The target is a PqqD family protein from Sinomonas, possibly a single domain of it.

Target sequence: MMPIWRRSGLVAEVLGDGGESVALLNLRANRPIVLKGSAMVIWSLVDGVRTDGDILAELRDEYGTEAPPDLEAQLAAFLGQLAEQGLVEAVPAETVEPEAAR

Starting nanobody, numbered sequentially along the chain: QVQLQESGGGLVQAGDSLRLSCAASGRTINLTVLGWFRQAPGKEREFVAGITRFAGRTHYADFVKGRFTISRDNVKNTVYLQMNSLKPEDTAVYYCAAGRSARDRYSPENYAYWGQGTQVTVSS

Predicted starting complex, target first:
């Protein structure tokens, strides 16, 4: 809900088949992963600026009224899976609030 | 880097059709929306049509709904604008654009990449 999500600095990516897939490789691992469909959309939205809430909002706008009702849970699970694979990382909220409180 | 190249513009008569094409190349993985804008002389650049990259949802400005159809060919990394029943007020330079956010798809500020434009001129 609150963390900023960014791509790991040790990930190589190769765009596949007409831009409909992406192959990702954590440079410290021997196992590539291929993302398609909504997984590619989520990857494209992980940019080191967006929170999971921001990513969720983009997905809802992408799908409109066809968005599944459990989209938030699916997003959280998928980001967790990418993090387990060393492809993305959450940045703690404290490190991304530079503006001083009053 | 992403490059966008439009083609298909020209001079036509009112009532005619044209199909514009926009070929995308480079690192397109971070794009979530592709769209068409137009700019007539002395006017601000305005949204015409957009398509979300993954779900393929389309959206149209009110003034072109029903006459224009946006579509895509993901194999060719190309998006199209079919323009039917053209009117003299459709005369403009048409720009292909690509952005990272489907939110605020009407705003040129949401689009990070732009083509050079293709002229469409509709005579009466």
């Amino acid at each position: 809900m609150m963390p900023i999500w960014r791509r790991s600095g040790l990930v190589a990516e190769v765009l596949g088949d007409g831009g409909e897939s992406v192959a990702l490789l954590n440079l410290r691992a021997n196992r590539p992963i291929v993302l398609k469909g909504s997984a590619m959309v989520i990857w494209s939205l992980v940019d080191g600026v967006r929170t999971d809430g921001d990513i969720l909002a983009e997905l809802r706008d992408e799908y409109g009224t066809e968005a599944p009702p459990d989209l938030e849970a699916q997003l959280a699970a998928f980001l967790g899976q990418l993090a387990e694979q060393g492809l993305v990382e959450a940045v703690p909220a404290e490190t991304v609030e530079p503006e001083a409180a009053r | 880097q992403v490059q966008l190249q439009e083609s298909g513009g020209g001079l036509v008569q009112a009532g005619d059709s044209l199909r514009l094409s926009c070929a995308a190349s480079g690192r397109t993985i971070n794009l979530t929306v592709l769209g068409w804008f137009r700019q007539a002389p002395g006017k601000e650049r305005e949204f015409v049509a957009g398509i979300t990259r993954f779900a393929g949802r389309t959206h149209y400005a009110d003034f072109v709904k029903g006459r224009f159809t946006i579509s895509r060919d993901n194999v060719k990394n190309t998006v199209y604008l079919q323009m039917n029943s053209l009117k003299p007020e459709d005369t403009a330079v048409y720009y292909c654009a690509a952005g990272r956010s489907a939110r605020d798809r009407y705003s040129p500020e949401n689009y990070a990449y732009w083509g050079q434009g293709t002229q469409v001129t509709v005579s009466s």

All structures and effects on binding are computational predictions, not measurements, and may be mistaken.

Design 1 introduces p.Arg105Met into CDR3 of the starting nanobody, which has no reliable placement on the target and thus no assignable contacts. Predicted binding is essentially unchanged. The variant is no easier to place, and the starting sequence remains the incumbent.

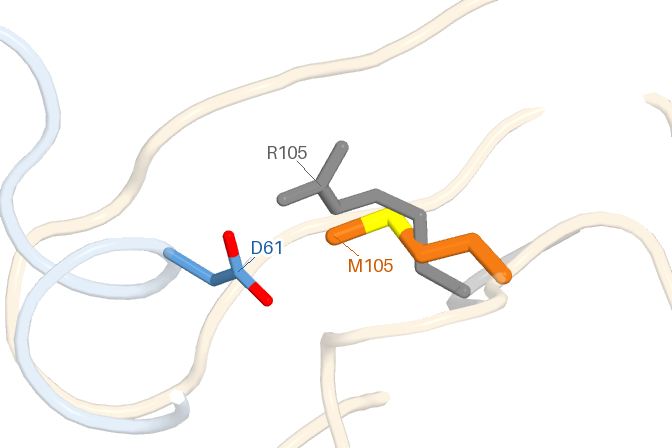
Binder p.Arg105Met near target Asp61, with the old side chain in gray, the new one in orange and target residues in blue. Dashes in these pictures mark polar contacts in a single prediction; only those that persist from model to model count as bonds in the text.

Design 2 makes p.Ile29Leu in CDR1, where the original contacts are likewise undefined. The computed effect is negligible. Exchanging one aliphatic isomer for another leaves the placement uncertain, and the mutation is not kept.

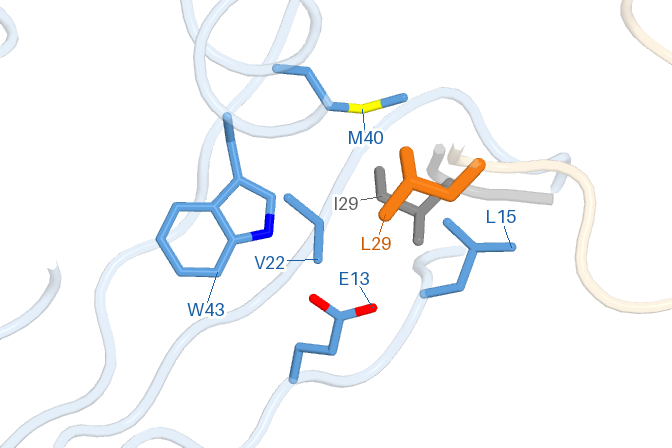
Binder p.Ile29Leu with target Glu13, Leu15, Val22, Met40 and Trp43.

Design 3 carries p.Ala55Leu in CDR2, at an alanine with no assignable partner. The result is a large predicted gain, and this design becomes the incumbent. The nanobody now adopts a defined position, with Leu55 lying against target Glu62 and Tyr63 and hydrogen bonding to Glu62 through its backbone. The larger nonpolar side chain probably supplies an anchor that a methyl group cannot.

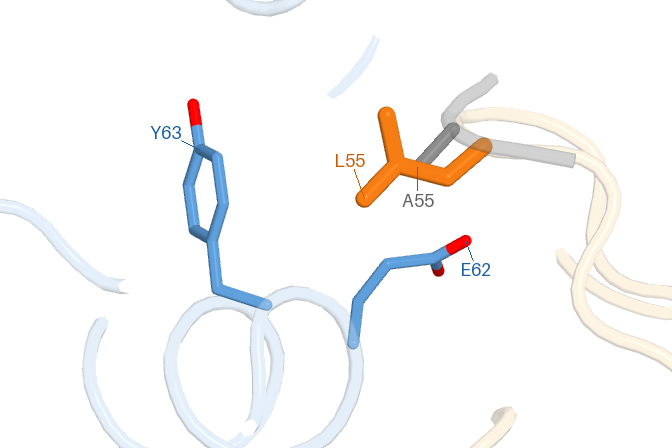
Binder p.Ala55Leu with target Glu62 and Tyr63.

Design 4 applies p.Asn30Ile to a CDR1 residue that hydrogen bonds to target Arg7. Predicted binding is reduced. Ile30 finds no lasting partner, and the backbone of binder Arg103 loses its hydrogen bond to target Glu58. The likely cause is that a hydrocarbon side chain cannot accept a hydrogen bond from arginine.

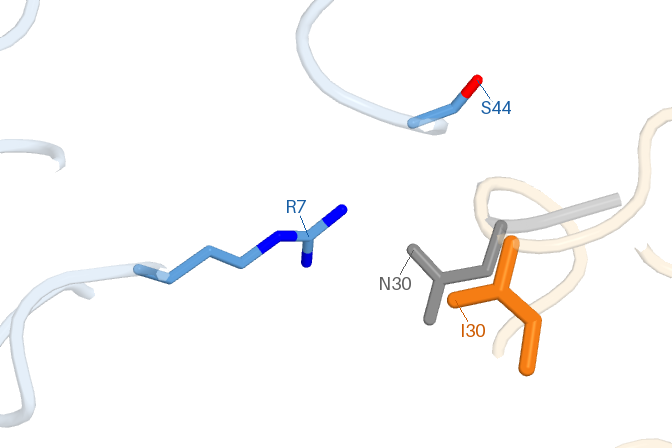
Binder p.Asn30Ile with target Arg7 and Ser44.

Design 5 combines p.Leu55Glu and p.Arg57Tyr in CDR2. Leu55 rests against target Glu62 and Tyr63, while Arg57 hydrogen bonds to the backbone of both and forms a salt bridge with target Glu66. The pair is computed to be strongly unfavorable. The complex loses its defined arrangement, plausibly because an acid is added and a base removed beside an acidic surface, although the two effects cannot be separated.

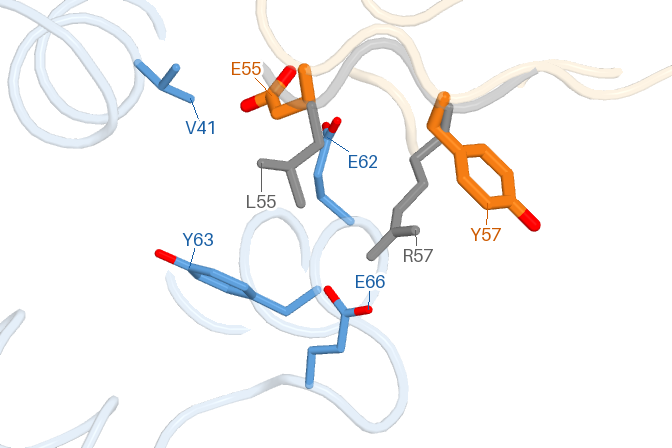
Binder p.Leu55Glu and p.Arg57Tyr, laid onto the incumbent's pose, with target Val41, Glu62, Tyr63 and Glu66.

Design 6 makes p.Arg57His alone, replacing the partner of target Glu66 and of the Glu62 and Tyr63 backbone. A large predicted loss follows. The nanobody can no longer be placed reliably. Histidine, like tyrosine, lacks arginine's reach and dependable positive charge, which probably matter for engaging a carboxylate and backbone carbonyls together.

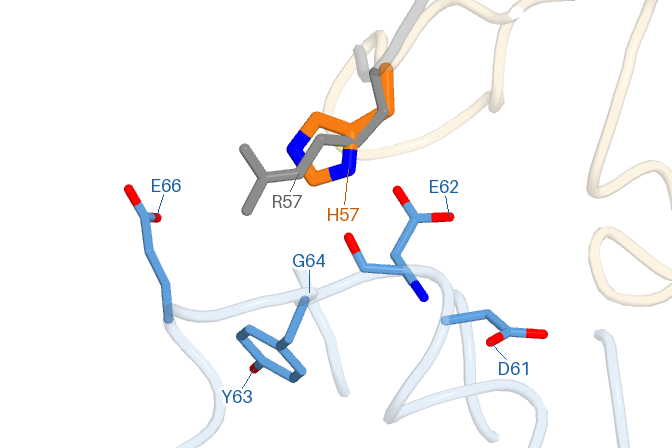
Binder p.Arg57His with target Asp61, Glu62, Tyr63, Gly64 and Glu66.

Design 7 places p.Leu55Lys at the leucine that meets target Glu62 and Tyr63. The mutation is computed to be unfavorable. Lys55 preserves the leucine's contacts, but binder Arg57 loses its links to target Glu66 and the Tyr63 backbone. Binder Arg27 also moves away from the like-charged target Arg7. A second cation may disturb Arg57, so an acidic neighborhood does not necessarily reward more positive charge.

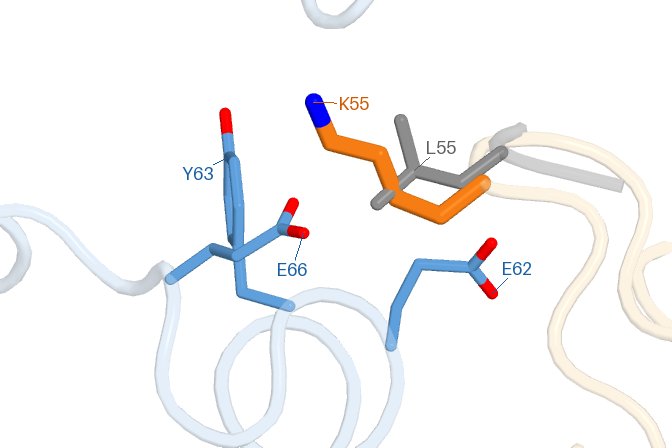
Binder p.Leu55Lys with target Glu62, Tyr63 and Glu66.

Design 8 pairs p.Ile29Tyr with p.Asn30His in CDR1. Ile29 sits against target Leu15, Val22, Met40 and Trp43, and Asn30 bonds to target Arg7. Together the mutations give a predicted loss. Tyr29 leaves the hydrophobic patch for Arg7, His30 only grazes target Ser44, and the bond from the binder Arg103 backbone to target Glu58 disappears. Either the vacated patch or the missing asparagine could be responsible.

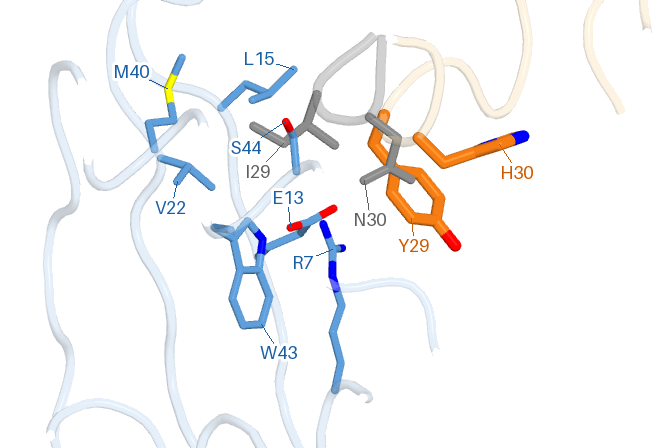
Binder p.Ile29Tyr and p.Asn30His with target Arg7, Glu13, Leu15, Val22, Met40, Trp43 and Ser44.

Design 9 introduces p.Arg105Gly at a CDR3 arginine that now forms a salt bridge with target Asp61. Predicted binding is sharply reduced. No dependable placement remains, perhaps because glycine both removes the charge pair and loosens the loop. The neutral result for methionine came from a nanobody with no defined interface to lose.

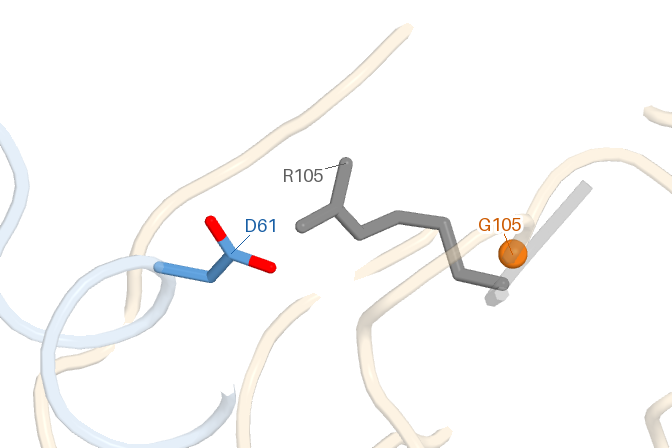
Binder p.Arg105Gly with target Asp61.

Design 10 makes p.Phe54His in CDR2, where the phenyl ring contacts target Gly37, Ser38, Val41, Glu62 and Tyr63. The computed effect is strongly unfavorable. The binder's position becomes uncertain, suggesting that a smaller, more polar ring covers this surface poorly.

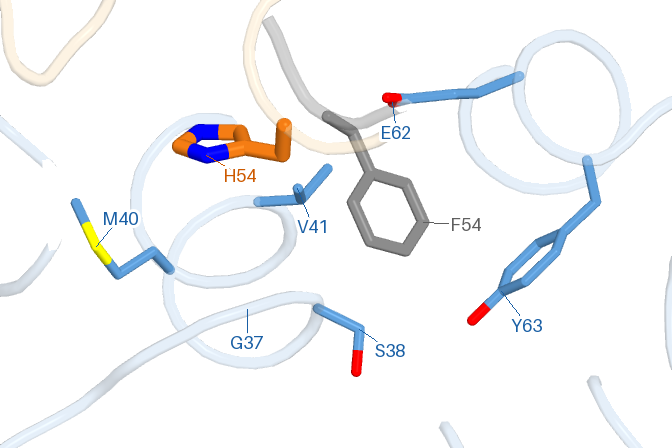
Binder p.Phe54His with target Gly37, Ser38, Met40, Val41, Glu62 and Tyr63.

Design 11 applies p.Asn30Glu to the hydrogen-bonding partner of target Arg7. The outcome is a predicted loss. Despite its complementary charge, Glu30 only brushes Arg7, and binder Arg103 again loses its backbone bond to target Glu58. With isoleucine and histidine also missing the Arg7 bond, the site appears to suit the length and geometry of asparagine's amide.

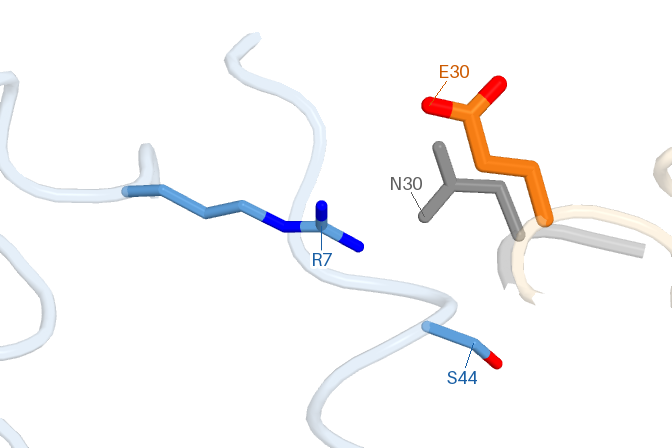
Binder p.Asn30Glu with target Arg7 and Ser44.

Design 12 carries p.Arg100Glu in CDR3. Arg100 forms a salt bridge with target Asp47 and hydrogen bonds to the target Ser44 backbone, while its own backbone bonds to target Arg50, whose like charge lies close by. Predicted binding is greatly reduced. The variant has no settled position. Any attraction to Arg50 is probably outweighed by repulsion from Asp47 and the loss of a hydrogen-bond donor.

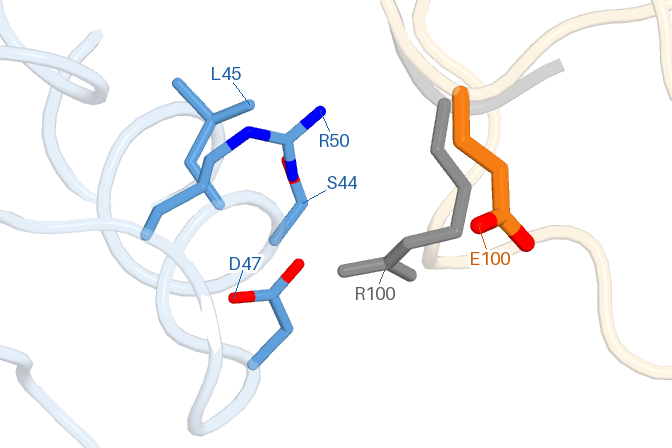
Binder p.Arg100Glu with target Ser44, Leu45, Asp47 and Arg50.

Design 13 makes p.Ile29Asp at the residue covering target Leu15, Val22, Met40 and Trp43. This brings a large predicted loss. The interface is no longer well defined, consistent with the cost of stripping water from a carboxylate to set it against nonpolar side chains.

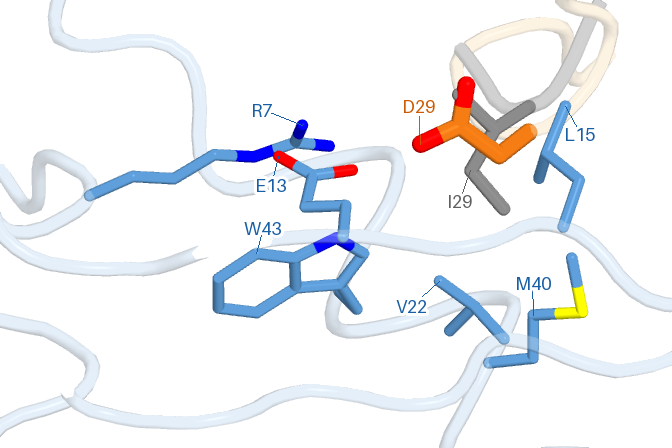
Binder p.Ile29Asp with target Arg7, Glu13, Leu15, Val22, Met40 and Trp43.

Design 14 combines p.Phe54Trp in CDR2 with p.Ala102Tyr in CDR3. Phe54 contacts target Gly37, Ser38, Val41, Glu62 and Tyr63, and Ala102 makes a backbone hydrogen bond to target Glu58. Predicted binding is greatly improved, and both mutations enter the incumbent. Trp54 lies against target Glu20, Val22, Met40 and Val41, while Tyr102 keeps the backbone bond and adds contact with target Asp61 and Glu62.

Neighboring residues adjust. Binder Leu55 gains target Gly37 and Val41 but loses Tyr63 and its hydrogen bond to Glu62. Binder Arg57 releases the target Glu62 backbone, and framework Asn74 reaches target Gly19. Broader coverage by the larger rings probably outweighs the lost bonds, though neither mutation can be credited individually.

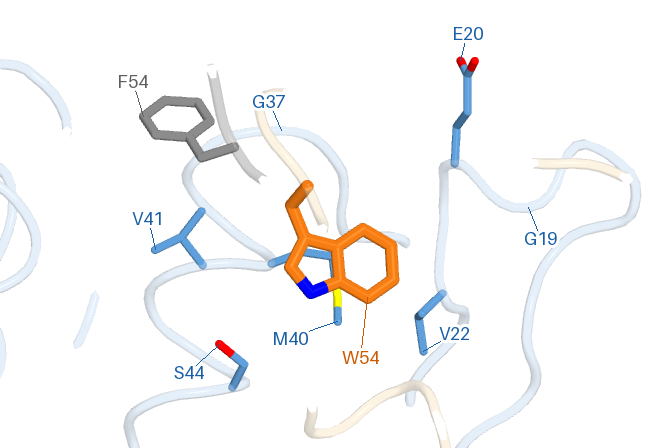
Binder p.Phe54Trp with target Gly19, Glu20, Val22, Gly37, Met40, Val41 and Ser44.

Design 15 introduces p.Thr32Ile at a CDR1 residue touching target Leu45. The mutation is computed to be favorable and joins the incumbent. Ile32 retains that contact, and target Ser44 gains hydrogen bonds from binder Trp54 and the Ile29 backbone. Isoleucine keeps threonine's branching without the hydroxyl, which probably suits a leucine partner and may seat the nearby loops better.

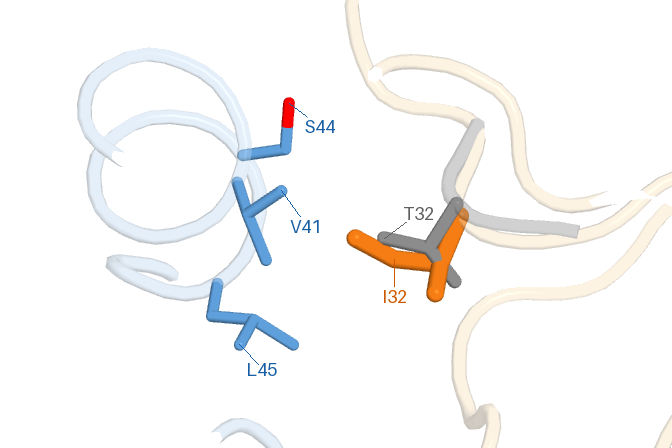
Binder p.Thr32Ile with target Val41, Ser44 and Leu45.

Design 16 pairs p.Arg27Lys in CDR1 with p.Arg103Ile in CDR3. Arg27 forms a salt bridge with target Glu13 close to the like-charged target Arg7. Arg103 lies along target Ala57, Glu58 and Asp61, with a backbone bond to Glu58 and a salt bridge to Asp61. Predicted binding is about the same, and neither mutation is kept. Lys27 scarcely reaches Glu13, while Ile103 preserves everything but the salt bridge. Binder Arg105 pairs with Asp61 instead, Asn74 bonds to target Glu20, and Ile29 gains target Leu15, which may offset the losses.

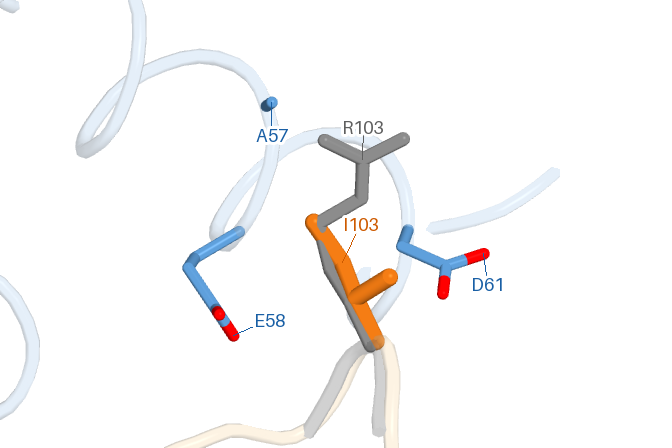
Binder p.Arg103Ile with target Ala57, Glu58 and Asp61.

Design 17 makes p.Leu31Ile at a CDR1 residue in marginal contact with target Ser44. The computed effect is neutral, and the incumbent stands. Ile31 remains peripheral, which probably explains the tolerance. New contacts of binder Ile29 with target Leu15 and of binder Ile32 with target Ser44 bring no evident benefit.

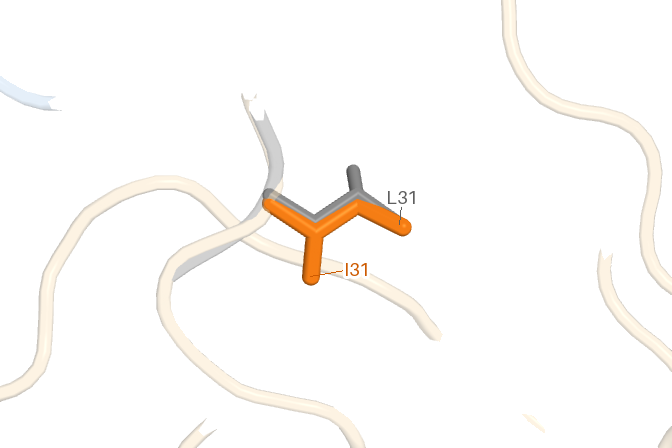
Binder p.Leu31Ile, with no target residue close enough to be drawn.

The best overall is design 15, which carries p.Thr32Ile, p.Phe54Trp, p.Ala55Leu and p.Ala102Tyr. It shows a large predicted gain over the start and a confidently modelled interface.

Final nanobody: QVQLQESGGGLVQAGDSLRLSCAASGRTINLIVLGWFRQAPGKEREFVAGITRWLGRTHYADFVKGRFTISRDNVKNTVYLQMNSLKPEDTAVYYCAAGRSYRDRYSPENYAYWGQGTQVTVSS

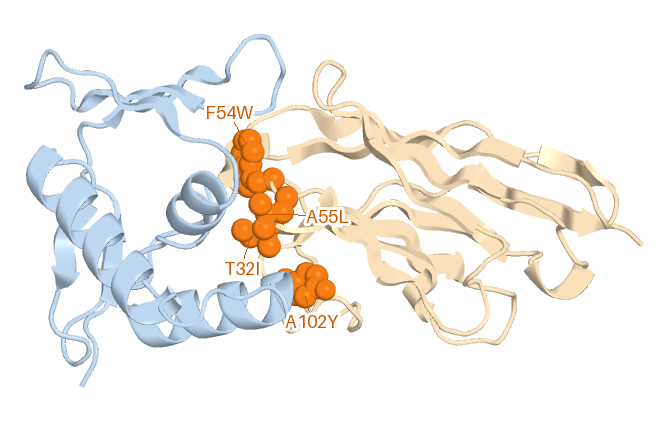
The final complex, with the target in pale blue, the binder in pale orange and side chains that differ from the start as orange spheres.

The predictions favor a binder that covers the target's nonpolar surface and meets the surrounding charges with well-placed polar groups. Binder position 55 prefers leucine against target Val41 and Glu62, and position 54 a large hydrophobic ring, which as tryptophan reaches target Val22 and Met40. Isoleucine suits position 29 near target Val22 and position 32 against target Leu45. Tyrosine at 102, beside target Asp61 and Glu62, is supported only together with Trp54.

Among polar contacts, the predictions favor binder Arg57 for target Glu66, Arg100 for target Asp47 and Asn30 for target Arg7. Binder Arg105 appears worth retaining, although its salt bridge varies between designs. Position 31 tolerates a conservative exchange, and positions 27 and 103 tolerate the joint change tested. The changes to avoid are charged residues at 29 or 55, histidine at 54 or 57, glycine at 105, and replacing Asn30 or Arg100 with glutamate merely because a target arginine lies nearby.